Side-chain choices for a nanobody against a MoaD/ThiS family protein

The surface covered by the binder combines helices, strands and loops, with hydrophobic side chains lying among polar and charged ones. It belongs to a MoaD/ThiS family protein from a Deltaproteobacteria bacterium. Every structure and binding outcome here is computed, with no affinity measurement behind it.

Target sequence: MKSSESLGWSEGVGRPPMGVTKEEMLQVEVRLYATLRKYGPPGGEPSLVTLPSGATVALALETLKIPEDVAKVILVNGRHASPSDTLHQGDRLVLFPPVEGG

Starting nanobody: QVQLVESGGGVVQAGGSLRLSCAASGSDFEKLNMAWYRQAPGNVRRLVAAIGSFRGSTNYEDSVRGRFTISRDNAENTVSLQMNSLKPEDTAIYYCNVLPTFYGGPPSGDSWGQGTQVTVSS

This is the structural model for those sequences.
Amino acid sequence: MKSSESLGWSEGVGRPPMGVTKEEMLQVEVRLYATLRKYGPPGGEPSLVTLPSGATVALALETLKIPEDVAKVILVNGRHASPSDTLHQGDRLVLFPPVEGG
Amino acid sequence: QVQLVESGGGVVQAGGSLRLSCAASGSDFEKLNMAWYRQAPGNVRRLVAAIGSFRGSTNYEDSVRGRFTISRDNAENTVSLQMNSLKPEDTAIYYCNVLPTFYGGPPSGDSWGQGTQVTVSS
């Protein structure tokens, strides 16, 4: 499974479990800032997270293992979002801590 | 590598209920995000419901939201799917498996069990 899977990820769609089509999965680009970067790759690069079609922001946070009690501002495609909001293929999910004083 | 055994399927009339169970072995079950999939005749296997290992967050396909409930029991290494208000279009072989994780997903999702048949008659 390993070799073709890694190449498939870089080509726009994560590899689903065998027998599950790409139409049933979506990819979300996740960008983490400041203290939240520790939940992403060590280089701090945007991450492509594979989720089932119909996934919400909450499932993305679960997959990234971001604790619910960690303060965070959630943006989807530049607009404020909540954990209950549905994600779609190609969405950009941005997470950062609330600003101090704010 | 996780090994999975599905059970609880059967024949039921529309409007009825069934509870599916998935017994897992061979890995740290409590650390895996788990899902139920289904495959109707002539179709590909599709995601039905998912449950996270971290906070237990759930996700459902639109056609089953409000009718199906996924749950997990880490002490018993099981994932369950309570199916209420069943419809003929819910007829399928149901499978459990791991859900892909952050970037690259866990490779343990390559092995499928035999599944459990659910048949909903009108």
């Amino acid at each position: 499974m390993k070799s073709s899977e890694s190449l498939g990820w870089s080509e726009g769609v994560g590899r689903p479990p065998m027998g599950v089509t790409k139409e049933e999965m979506l990819q979300v680009e996740v960008r983490l800032y400041a203290t939240l970067r520790k939940y992403g790759p060590p280089g701090g690069e945007p991450s492509l997270v594979t989720l089932p079609s119909g996934a919400t922001v909450a499932l993305a946070l679960e997959t990234l293992k971001i604790p619910e009690d960690v303060a965070k501002v959630i943006l989807v495609n530049g607009r404020h979002a909540s954990p209950s909001d549905t994600l779609h293929q190609g969405d950009r999910l941005v997470l950062f801590p609330p600003v101090e004083g704010g | 590598q996780v090994q999975l055994v599905e059970s609880g399927g059967g024949v039921v009339q529309a409007g009825g209920s069934l509870r599916l169970s998935c017994a897992a072995s061979g890995s740290d079950f409590e650390k895996l995000n788990m899902a139920w999939y289904r495959q109707a005749p002539g179709n590909v296997r599709r995601l039905v419901a998912a449950i996270g290992s971290f906070r237990g967050s759930t996700n459902y396909e639109d056609s089953v939201r409000g009718r199906f409930t996924i749950s997990r029991d880490n002490a018993e290494n099981t994932v369950s799917l309570q199916m209420n208000s069943l419809k003929p279009e819910d007829t399928a072989i149901y499978y459990c498996n791991v859900l892909p994780t952050f970037y690259g997903g866990p490779p343990s999702g390559d092995s499928w069990g035999q599944g459990t048949q659910v048949t909903v008659s009108s």

Numbering runs sequentially along each chain, not by an antibody scheme. All replacements are in the binder. Each design is built from and compared with the reference, the best design so far, initially the starting nanobody.

1. What does Pro100Tyr do in CDR3, where the proline's contacts are unknown because the reference cannot be placed reliably? Prediction: Binding is about the same. The aromatic replacement leaves the placement uncertain and is not kept.

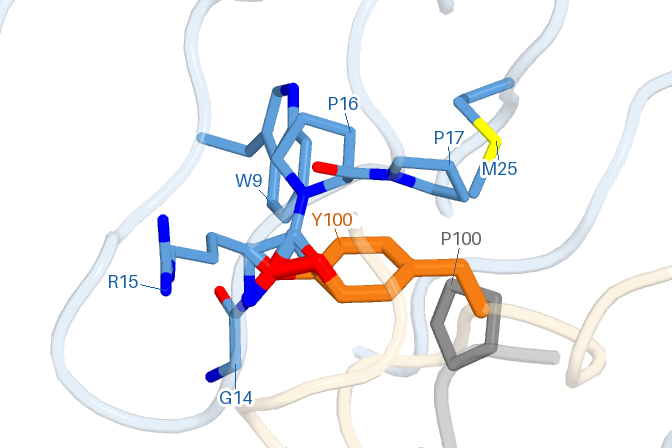
Pro100Tyr, with the old side chain gray, the new one orange and target residues, including Trp9, Pro17 and Met25, blue. The close-ups each come from a single predicted structure, whose polar contacts are dashed; the text goes by what most predictions agree on, which may be fewer bonds.

2. What about Phe54Leu + Arg55Thr, at CDR2 positions with no established partners? Prediction: This design binds more weakly. It loses an aromatic ring and a positive charge, but no dependable structure shows whether either matters.

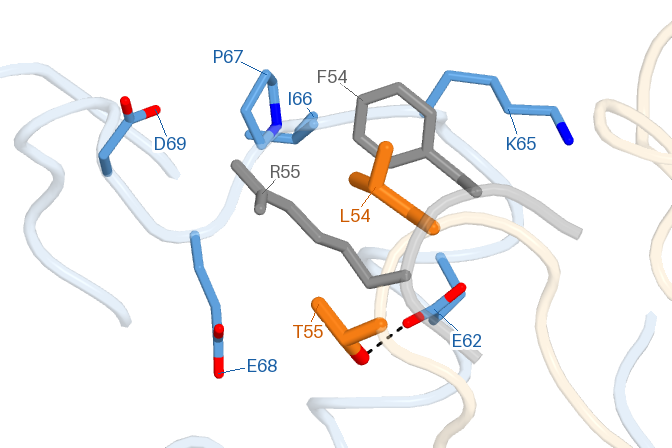
Phe54Leu + Arg55Thr, with target Glu62 and Lys65 through Asp69.

3. How does Ser53Ile + Gly104Ile fare, adding branched hydrophobic groups at unplaced CDR2 and CDR3 positions? Prediction: The pair diminishes binding. The complex remains uncertain, so contacts offer no explanation.

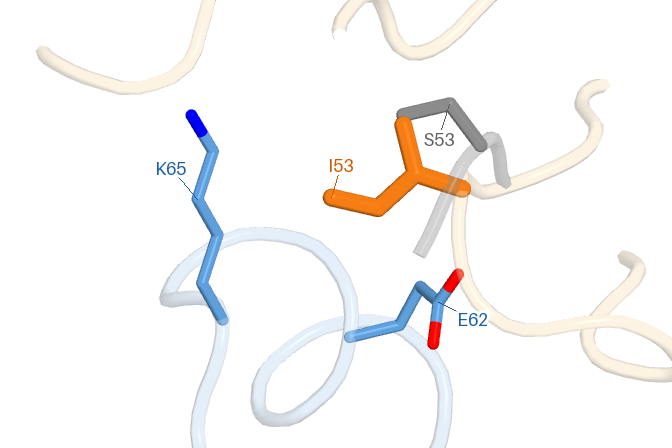
Ser53Ile, with target Glu62 and Lys65.

4. What follows from Gly52Asn + Gly104Val, replacing CDR2 and CDR3 glycines whose contacts are unknown? Prediction: The nanobody binds more weakly, still without a settled position. Lost loop flexibility is one possible cause.

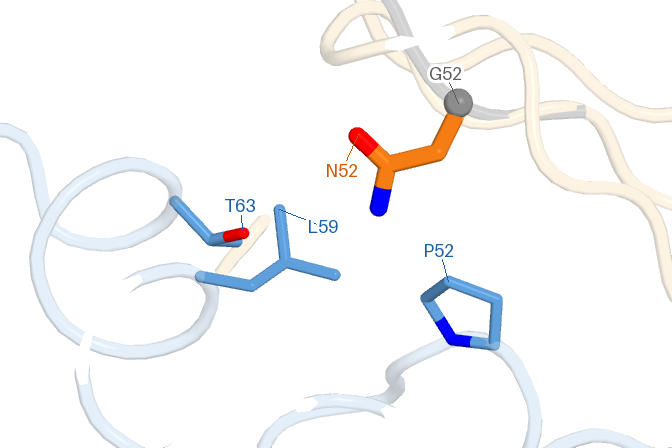
Gly52Asn, with the old binder laid onto the new pose beside target Pro52, Leu59 and Thr63.

5. Does Gly109Asp matter, at a CDR3 glycine with no known partner? Prediction: The added carboxylate diminishes binding. No trustworthy interface emerges to show why.

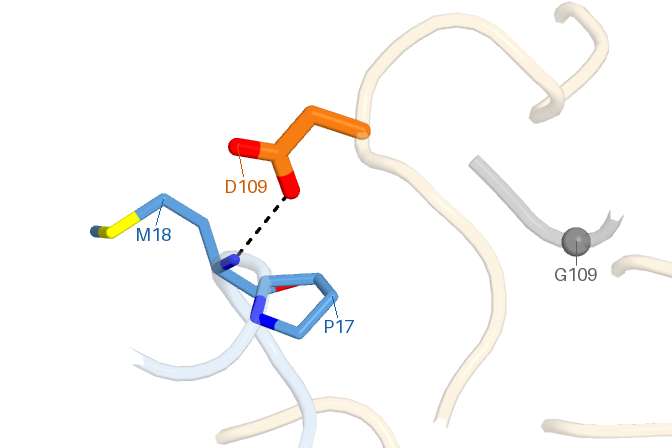
Gly109Asp, with the old binder laid onto the new pose beside target Pro17 and Met18.

6. What happens with Phe102Ser + Tyr103His, which makes two unplaced CDR3 aromatics smaller and more polar? Prediction: Binding is essentially unchanged, and the pose stays unresolved. Neither replacement is kept.

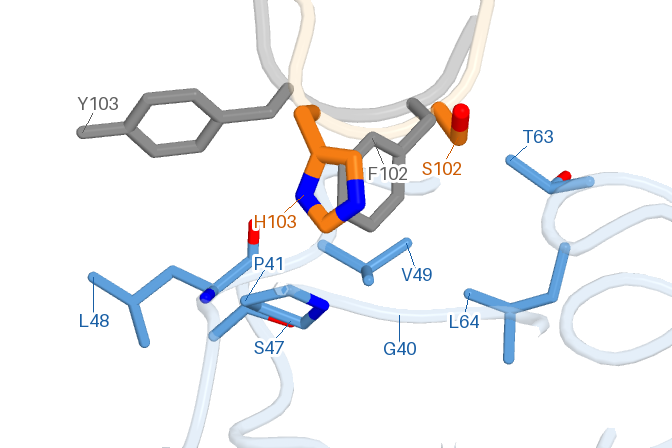
Phe102Ser + Tyr103His, with target residues including Ser47, Leu48, Val49 and Thr63.

7. What does Ser57Asp do at a CDR2 serine whose contacts are undefined? Prediction: This design binds more weakly, with no reliable view of the new charge's surroundings. The starting nanobody remains the reference.

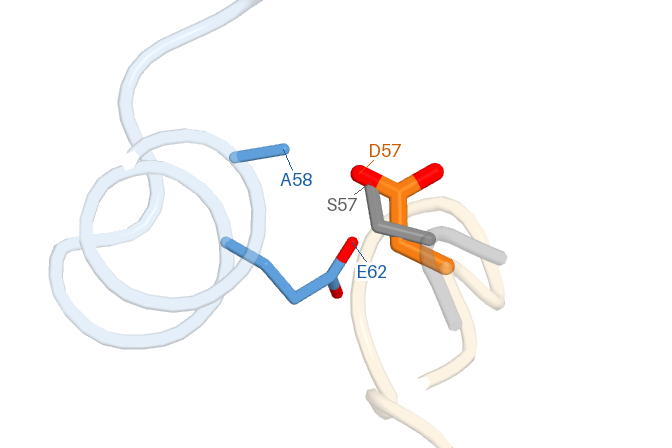
Ser57Asp, with target Ala58 and Glu62.

8. How does Leu99Phe + Pro107Gly fare, at two CDR3 positions without established contacts? Prediction: The design binds far more tightly and becomes the reference. It now adopts a well-defined pose, with Phe99 against target Met25, Leu51, Pro52, Leu59 and Thr63, while Gly107 makes no lasting contact. The ring plausibly fills this largely hydrophobic patch, although the glycine may also help by freeing the loop.

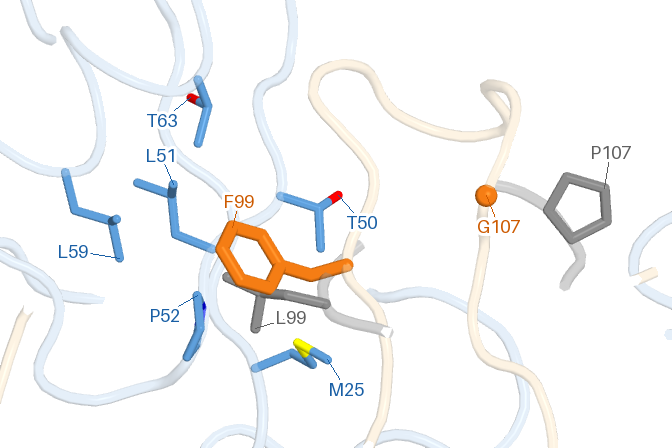
Leu99Phe + Pro107Gly, with target residues including Met25, Leu51, Pro52 and Leu59.

9. What about Ser57Val + Phe99Leu? Binder Ser57 touches target Glu62 and hydrogen-bonds to it through both backbone and side chain, while Phe99 occupies the hydrophobic patch. Prediction: The pair diminishes binding and is dropped. Val57 rests against target Ala58 and Glu62, keeping the backbone bond, but Leu99 reaches only target Pro52. The pose shifts: binder Arg55 gains a salt bridge to target Glu68, and binder Thr101 loses its hydrogen bond to the backbone of target Thr63. Poorer filling of the patch may be responsible, though this pair alone cannot establish that.

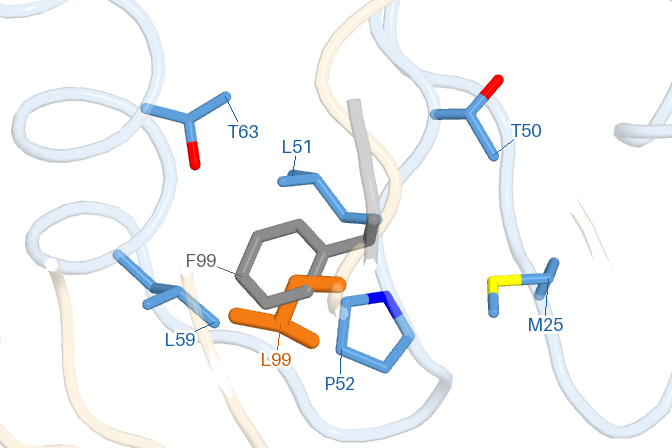
Phe99Leu, with target residues including Met25, Pro52, Leu59 and Thr63.

10. What does Ser57Val do alone, removing the hydroxyl that bonds to target Glu62? Prediction: It boosts binding and joins the reference. Valine keeps the backbone bond and lies against target Ala58 as well as Glu62, so added nonpolar contact seems to outweigh the lost hydrogen bond. This also points to Phe99Leu as the cause of design 9's decline.

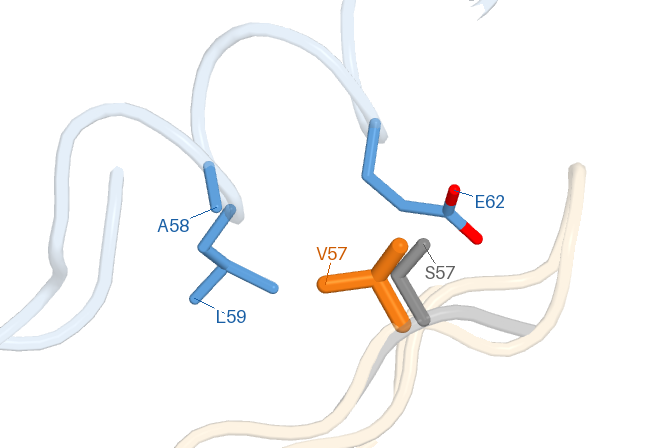
Ser57Val, with target Ala58, Leu59 and Glu62.

11. What follows from Ser53Lys + Asn59Val in CDR2? Binder Ser53 only grazes target Glu62. Binder Asn59 hydrogen-bonds to the backbones of target Gly54 and Thr56 and to that threonine's side chain, and touches target Leu59. Prediction: The design binds far more weakly and is discarded. Lys53 merely brushes target Glu62, Thr63 and Lys65, and Val59 makes only faint contacts. Valine cannot reproduce the amide's hydrogen bonds, a likely cost, though the lysine may contribute.

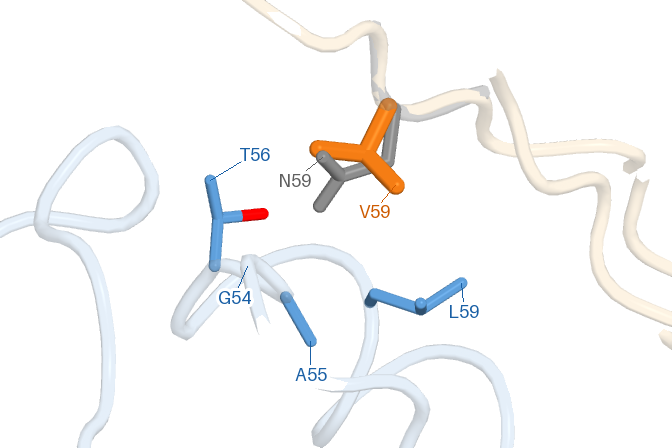
Asn59Val, with target Gly54, Ala55, Thr56 and Leu59.

12. How does Arg55Glu + Phe99Leu fare? Binder Arg55 bonds through its backbone to target Glu62, and Phe99 contacts target Met25, Leu51, Pro52 and Leu59. Prediction: Together they diminish binding, so the reference stands. In a shifted pose, Glu55 keeps the backbone bond, touches target Pro67 and bonds to the backbone of target Glu68, but brings its charge close to target Glu62 and Glu68. Leu99 retains only target Pro52 and Leu59. Repulsion and reduced packing could both play a part.

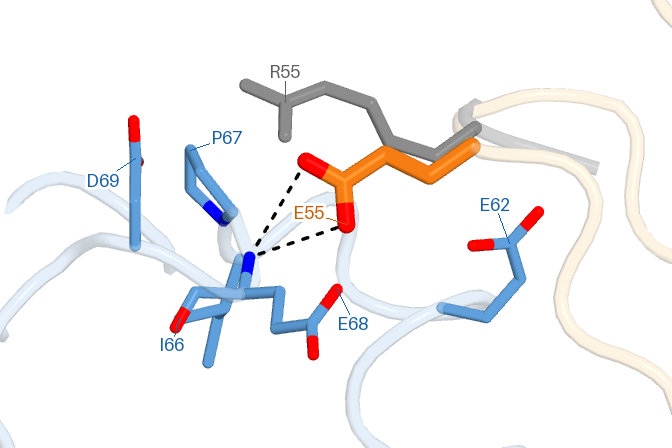
Arg55Glu, with target residues including Glu62, Pro67 and Glu68.

13. What happens with Tyr103Pro + Gly104Ala in CDR3? Tyr103 lightly touches target Gln27 and Leu48, and Gly104 has no consistent partner. Prediction: The nanobody binds more tightly, and both replacements are carried forward. Neither new residue holds a target contact. However, binder Phe102 gains packing against target Thr63 and a backbone hydrogen bond to target Lys65, and binder Phe54 meets target Glu62, while Phe99 loses target Leu51. A stiffer loop may position neighboring Phe102 better.

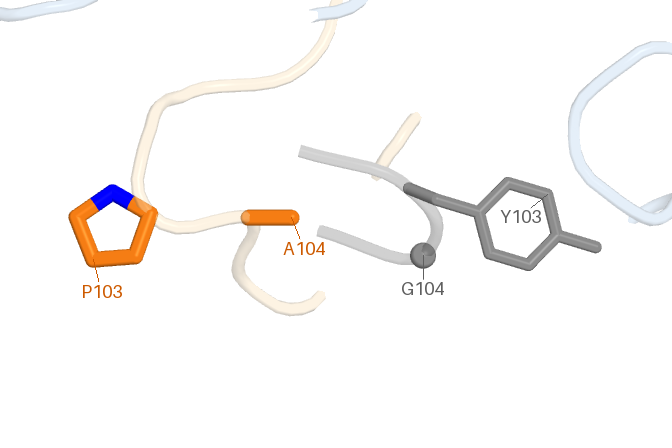
Tyr103Pro + Gly104Ala, with the old binder laid onto the new pose and no target residue close enough to draw.

14. Does Gly107Asp + Asp110Lys matter in CDR3, where Gly107 has no stable contact and Asp110 just brushes target Met18? Prediction: Binding holds about level, and the reference stays. Neither new side chain engages the target consistently, which probably explains why the altered charges are tolerated.

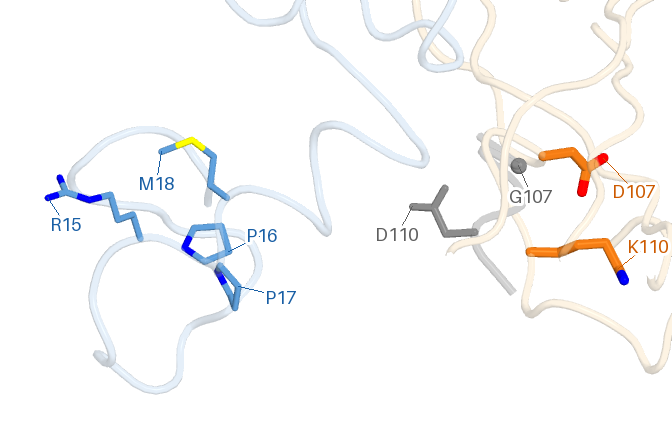
Gly107Asp + Asp110Lys, with target Arg15, Pro16, Pro17 and Met18.

15. What about Arg55Phe + Gly56Thr in CDR2? Both old residues bond through their backbones to target Glu62, and Arg55 also lies against target Pro67. Prediction: The pair diminishes binding and is not kept. Both bonds survive, and Phe55 spreads over target Glu62, Lys65, Ile66 and Pro67, but binder Phe54 loses its packing against Glu62 and Pro67. The new ring may compete with its neighbor, or replacing glycine may strain the turn.

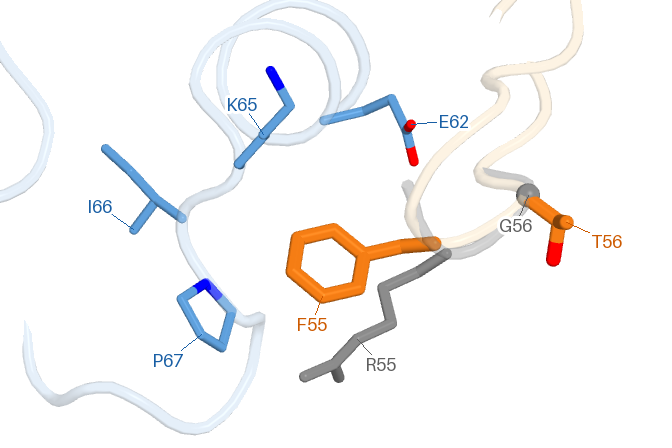
Arg55Phe + Gly56Thr, with target Glu62, Lys65, Ile66 and Pro67.

16. What does Ser53Glu + Val57Pro do? Both old CDR2 residues make backbone hydrogen bonds to target Glu62, and Val57 sits against target Ala58 and Glu62. Prediction: The design binds far more weakly and can no longer be placed reliably. Proline lacks a backbone NH to donate, and glutamate could repel target Glu62, so either might disrupt the loop's hold.

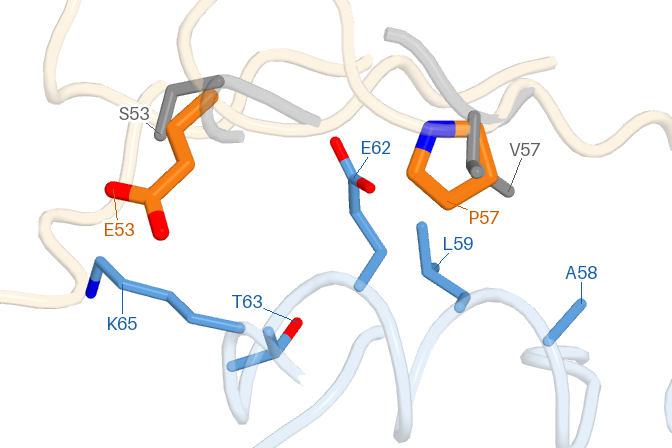
Ser53Glu + Val57Pro, laid onto the earlier design's pose beside target residues including Ala58, Glu62 and Lys65.

The best overall is design 13, carrying Ser57Val + Leu99Phe + Tyr103Pro + Gly104Ala + Pro107Gly. It is predicted to bind far more tightly than the starting nanobody, through a confidently modelled interface.

Final sequence: QVQLVESGGGVVQAGGSLRLSCAASGSDFEKLNMAWYRQAPGNVRRLVAAIGSFRGVTNYEDSVRGRFTISRDNAENTVSLQMNSLKPEDTAIYYCNVFPTFPAGPGSGDSWGQGTQVTVSS

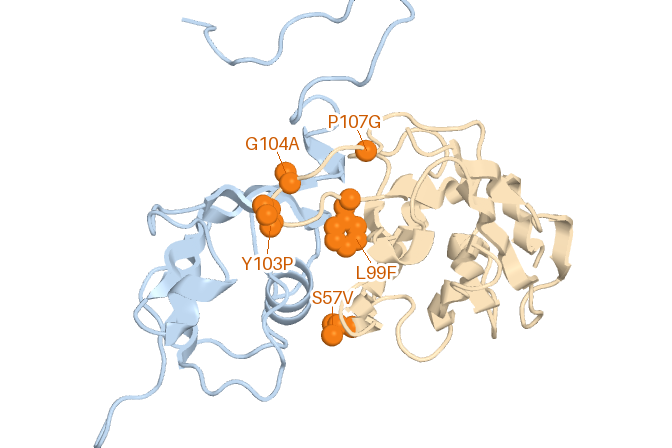
The whole final complex, with the target pale blue, the binder pale orange and side chains that differ from the start as orange spheres.

The predictions favor a large hydrophobic ring at binder position 99, where phenylalanine covers target Met25, Pro52 and Leu59. They also favor a CDR2 whose backbone, from positions 53 to 57, hydrogen-bonds to target Glu62, with a small nonpolar side chain at 57 and, probably, a hydrogen-bonding amide at 59. Binder Pro103 and Ala104 appear to help indirectly as a pair, supporting Phe102 against target Ser47, Val49, Thr63 and Leu64. The framework adds contacts untested by replacement: binder Tyr37, Arg45 and Trp112 meet target Glu24, the arginine forming a salt bridge.

The predictions argue against leucine at binder position 99. With less certainty, because these changes come in pairs, they also discourage a charged residue at 53, glutamate or phenylalanine at 55, threonine at 56, proline at 57 and valine at 59.